Student: The target is a STAS/SEC14 domain-containing protein.

Target sequence: MKLLFEHDKADLYFNQETNSIELIWKKYQDADTYKLLFTKGIEFLKDFGATGWLSDIRKEGVVGPSSSRWLQDEAIPKAIGYGLSRIAVVMDSDIFKQVYVGSINKKTENKMMNHFDSLENARDWLALSNTTLENA

Starting binder: SNMSPEAKFQRKDNAVAFMMNKLQALHYKKYFDQMIKDSKSPVTKKGLKELKAATLKEYAKLIAEKAEKLAQ

All structures and outcomes here are computed predictions, not measurements. How does a candidate with the binder mutations L23->F/Y59->W fare?

Tutor: It ranks lower than the start, which remains our template, the best design so far. Binder L23 rests against target V89, M91, V99 and H115, while binder Y59 hydrogen-bonds to the backbone of target V63. Larger rings may crowd these sites, but there is no reliable pose to show it.

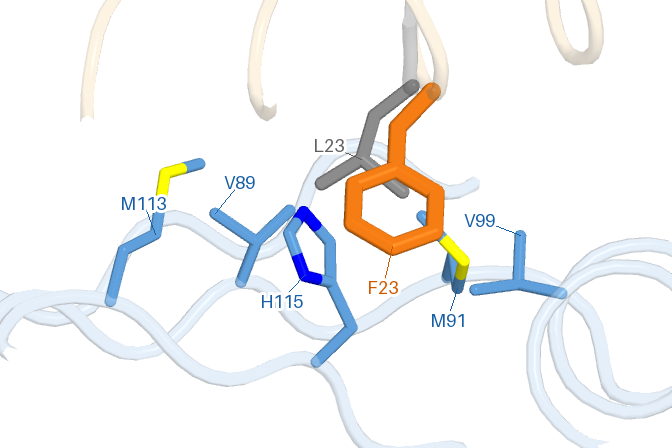
L23->F beside target V89, M91, V99 and H115, with the old side chain gray, the new one orange and target residues blue. Throughout, dashed lines are the polar contacts of just the one model drawn; the text follows the consensus of the predictions, so the two can differ.

Student: What about K30->I?

Tutor: It ranks about level, so the template stays. The lysine's salt bridges to target D92 and D94 disappear, while isoleucine keeps contact with target I95 and reaches Q98. New packing may offset the lost charge pairing.

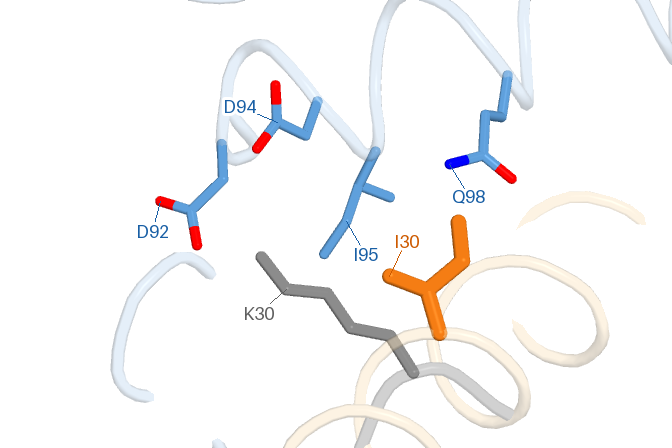
K30->I with target D92, D94, I95 and Q98.

Student: And L23->V?

Tutor: The ranking hardly moves, and leucine stays. Valine still meets target M91, V99 and H115, though no longer V89, so this largely hydrophobic patch seems to tolerate a shorter side chain.

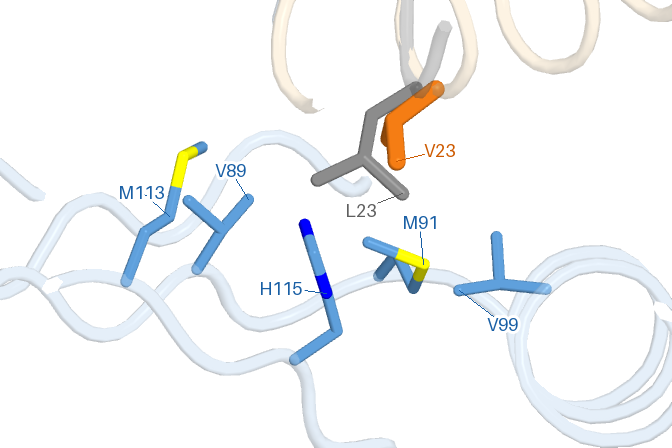
L23->V with target V89, M91, V99 and H115.

Student: How does M20->S/L62->D do?

Tutor: It comes out behind, with no dependable pose. Binder M20 nestles among target L71, Q72, I76 and M113, and binder L62 lies against target R69. Both mutations remove hydrophobic surface, so either could be responsible.

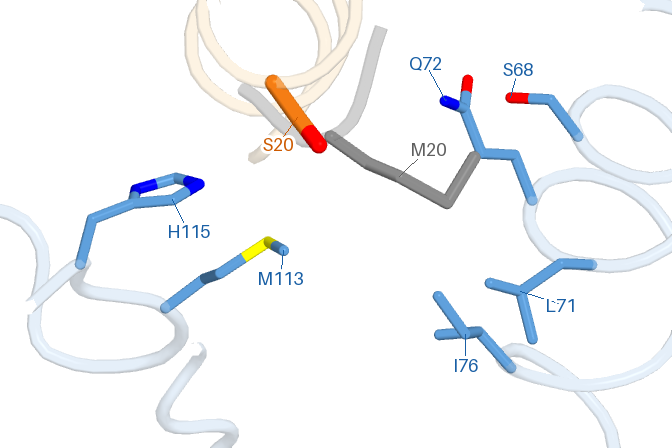
M20->S with target L71, Q72, I76 and M113.

Student: What happens with D13->F/A17->T?

Tutor: This candidate roughly ties with the template and is not kept. Position 13 trades target P77 for I76, and threonine touches target Q72 as alanine does. The extra bulk apparently adds little.

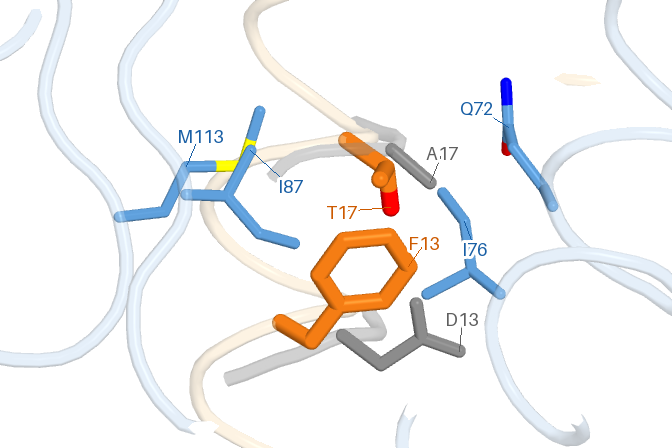
D13->F/A17->T near target Q72 and I76, with the old binder laid onto the new pose.

Student: And H27->F?

Tutor: That ranks lower. Binder H27 sits against target I57. Phenylalanine keeps a ring but lacks histidine's hydrogen-bonding nitrogens, which may matter here, although its placement is too uncertain to tell.

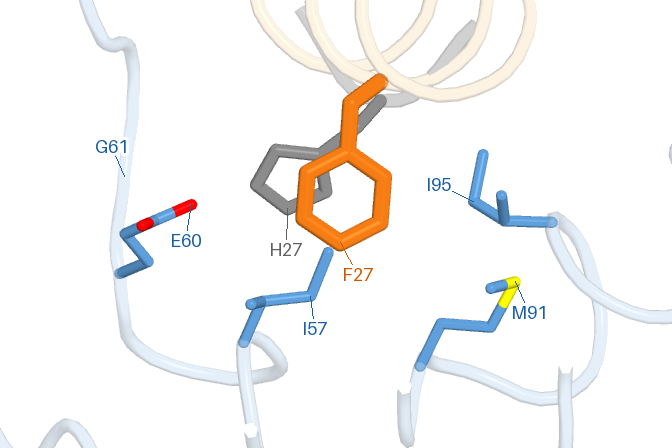
H27->F with target I57, E60 and G61.

Student: What does E65->Q do?

Tutor: It leaves the ranking essentially unchanged, and the template stands. This second-helix position loses its salt bridge to target R69 and gains no steady contact, suggesting that the charge pair contributes little.

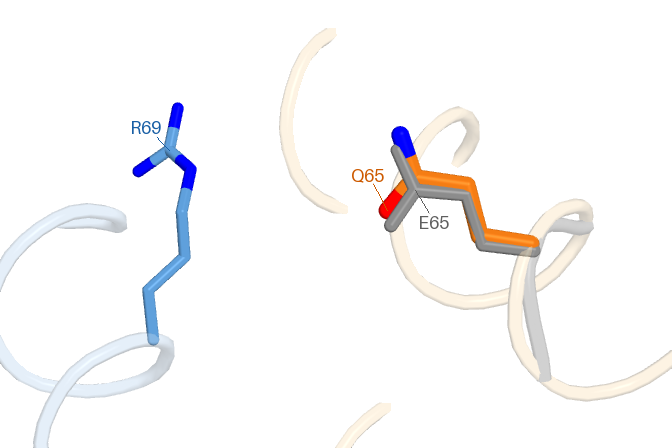
E65->Q with target R69.

Student: How about A17->S/Y31->I?

Tutor: The pair comes out behind in the prediction. In the template, binder A17 touches target Q72, and binder Y31 leans on target Y28 and V62. The candidate has no trustworthy pose, and neither mutation can be blamed individually.

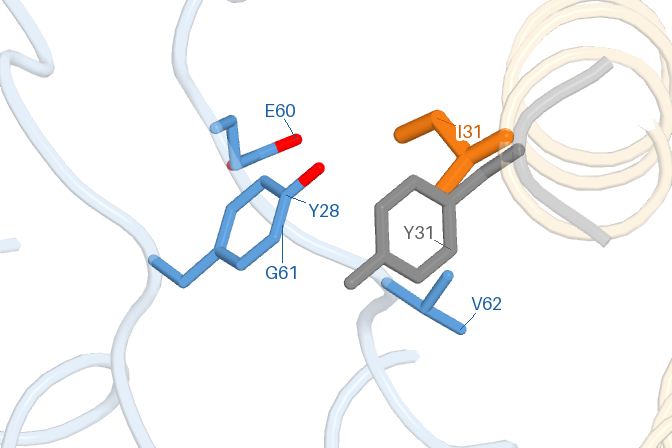
Y31->I with target Y28, E60, G61 and V62.

Student: And L62->M?

Tutor: It ranks higher and becomes the template. Methionine keeps leucine's contact with target R69 and also reaches P65. Its longer, flexible chain probably fits better along that target helix.

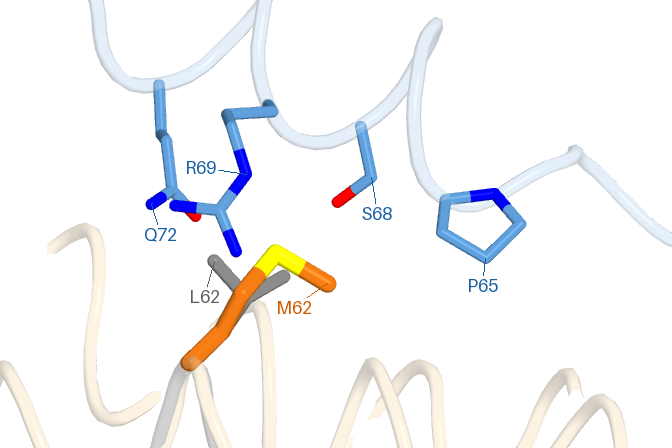
L62->M with target P65, S68, R69 and Q72.

Student: What comes of A17->Q?

Tutor: It falls far behind the new template, and the binder cannot be placed with confidence. Alanine lies against target Q72, where there may be too little room for a long side chain, even though the shorter threonine is tolerated alongside D13->F.

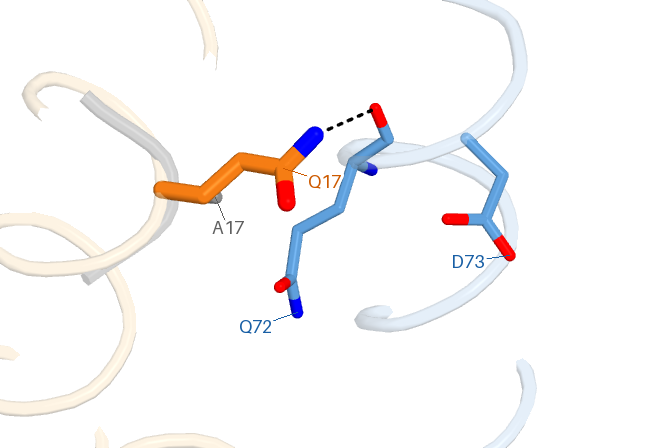
A17->Q with target Q72 and D73.

Student: How does Y31->V compare?

Tutor: It ranks far higher and joins M62 in the template. Before this mutation, the tyrosine touches target G61 and V62 and hydrogen-bonds to the R58 backbone. Valine sits against target Y28 and V62. Nearby, binder Q24 gains a hydrogen bond to target Y34, and binder L26 and H27 reach target I95 and R58, respectively, though contacts with target P77 and P65 thin out. A compact side chain may let the first helix settle against these loops.

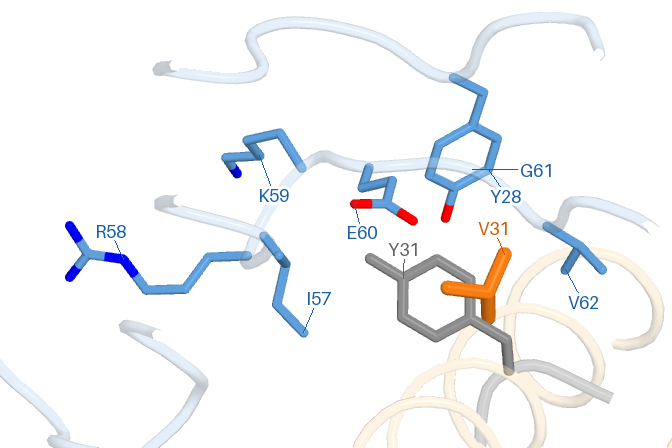
Y31->V with target Y28, R58, G61 and V62.

Student: And A15->T/V31->F?

Tutor: That candidate ranks far lower. Position 15 loses its contact with target T108. Phenylalanine still meets target Y28 and V62, but the contacts just gained by binder L26 and H27 vanish. A ring at 31 may undo the closer fit, though the threonine could share the blame.

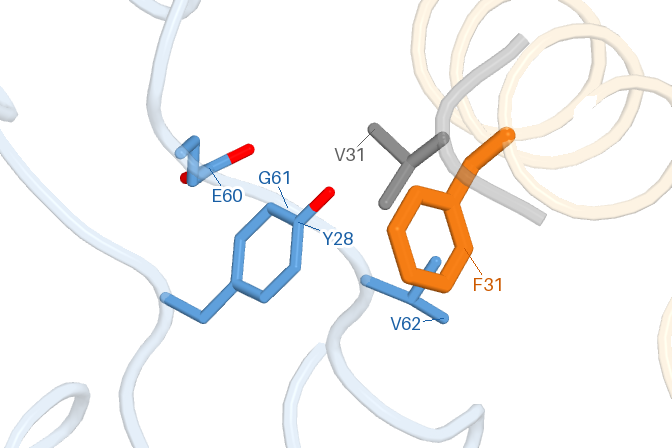
V31->F with target Y28, E60, G61 and V62.

Student: What about V16->Y?

Tutor: It comes out far behind. Valine fits against target I76 and M112. Tyrosine keeps M112 and reaches target I80, I87 and M113 but leaves I76, while binder M20 loses target Q72. Despite its wider reach, a bulky ring with a polar tip probably suits this hydrophobic site poorly.

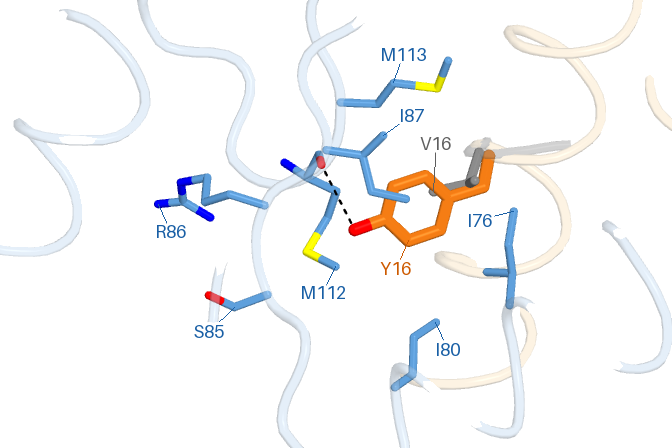
V16->Y with target I76, I80, I87, M112 and M113.

Student: Where does A15->N/H27->R land?

Tutor: Far lower than the template. There, binder H27 hydrogen-bonds to the backbone of target I57 and E60. Arginine instead bonds to the target's G61 backbone and forms a salt bridge with E60. Position 15 exchanges target T108 for glancing contact with E109 and N110, and binder Q24 loses its bond to target Y34. The new charge pair apparently cannot compensate, but the two mutations' effects cannot be separated.

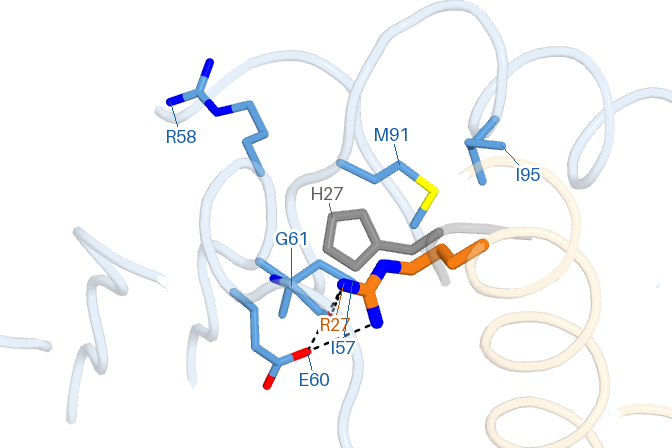
H27->R with target I57, E60, G61 and I95.

Student: And Y28->F on the binder?

Tutor: It ranks lower. Without the hydroxyl, the ring keeps target G61 and V62 but loses V63, and farther away binder V16 slips off target I76 and M112. A polar group may help seat this position against the loop.

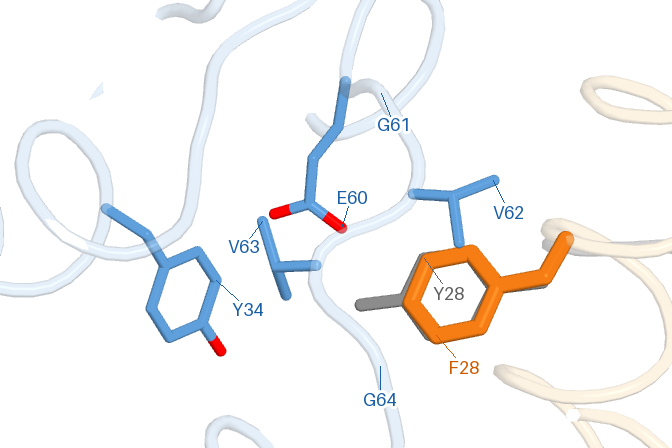
Binder Y28->F with target G61, V62 and V63.

Student: How does Y28->N/K30->Y fare?

Tutor: It comes out ahead and becomes the template. Asparagine gives up the old ring's contact with target G61, keeps V62 and hydrogen-bonds to the V63 backbone. Tyrosine at 30 replaces lysine's salt bridges with a hydrogen bond to target D92, while lying against D92, D94 and I95. Both combine packing with hydrogen bonding, which plausibly suits these partly polar surfaces, but neither can take the credit alone.

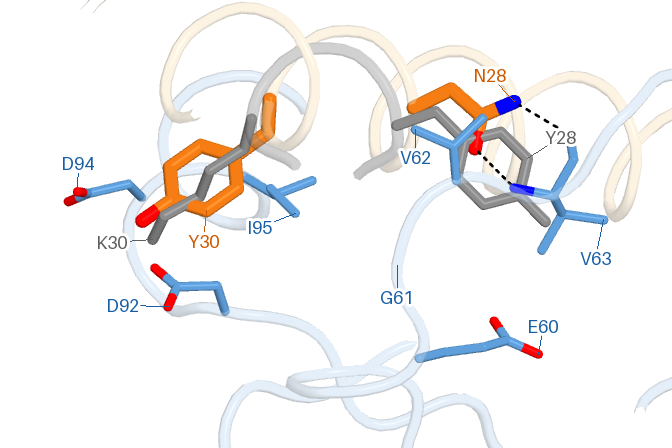
Y28->N/K30->Y with target V62, V63, D92, D94 and I95.

Student: Which design is best overall?

Tutor: That one, carrying Y28->N/K30->Y/Y31->V/L62->M. It ranks far higher than the start, and its interface is predicted with confidence.

Its sequence is: SNMSPEAKFQRKDNAVAFMMNKLQALHNKYVFDQMIKDSKSPVTKKGLKELKAATLKEYAKMIAEKAEKLAQ

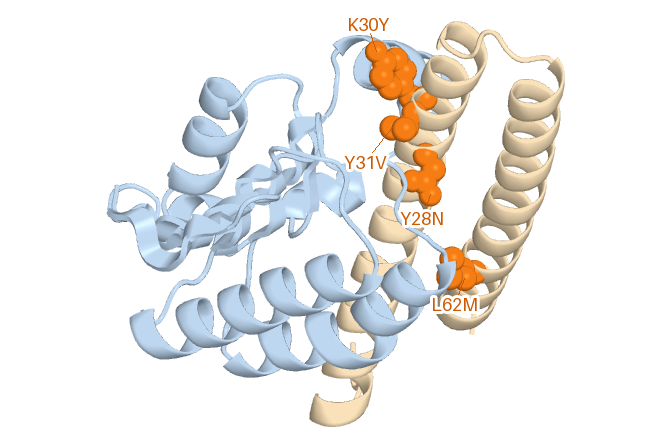
The whole complex, with the target pale blue, the binder pale orange and the side chains of Y28->N/K30->Y/Y31->V/L62->M as orange spheres.

Student: So what does this target want from a binder?

Tutor: The predictions favor a first helix with a hydrophobic stripe: binder V16 against target I76 and M112, M20 against target L71 and M113, and L23 against target V89, M91 and H115. Beside it, binder N21 and Q24 supply hydrogen bonds, both to target S68 and respectively to Q72 and Y34.

Along the target loop from I57 to V63, they favor histidine at binder position 27, a polar group at 28 and compact valine at 31, with asparagine at 28 doing well when paired with tyrosine at 30. On the second helix, binder Y59 bonds to the target's V63 backbone, and methionine is preferred at 62, against target P65 and R69.

They disfavor tyrosine at binder position 16, glutamine at 17, phenylalanine at 27 or 28, and probably any large ring at 31. Salt bridges from positions 30 and 65 appear dispensable, so predicted binding seems to depend more on well-sized side chains and well-placed hydrogen bonds than on charge pairing.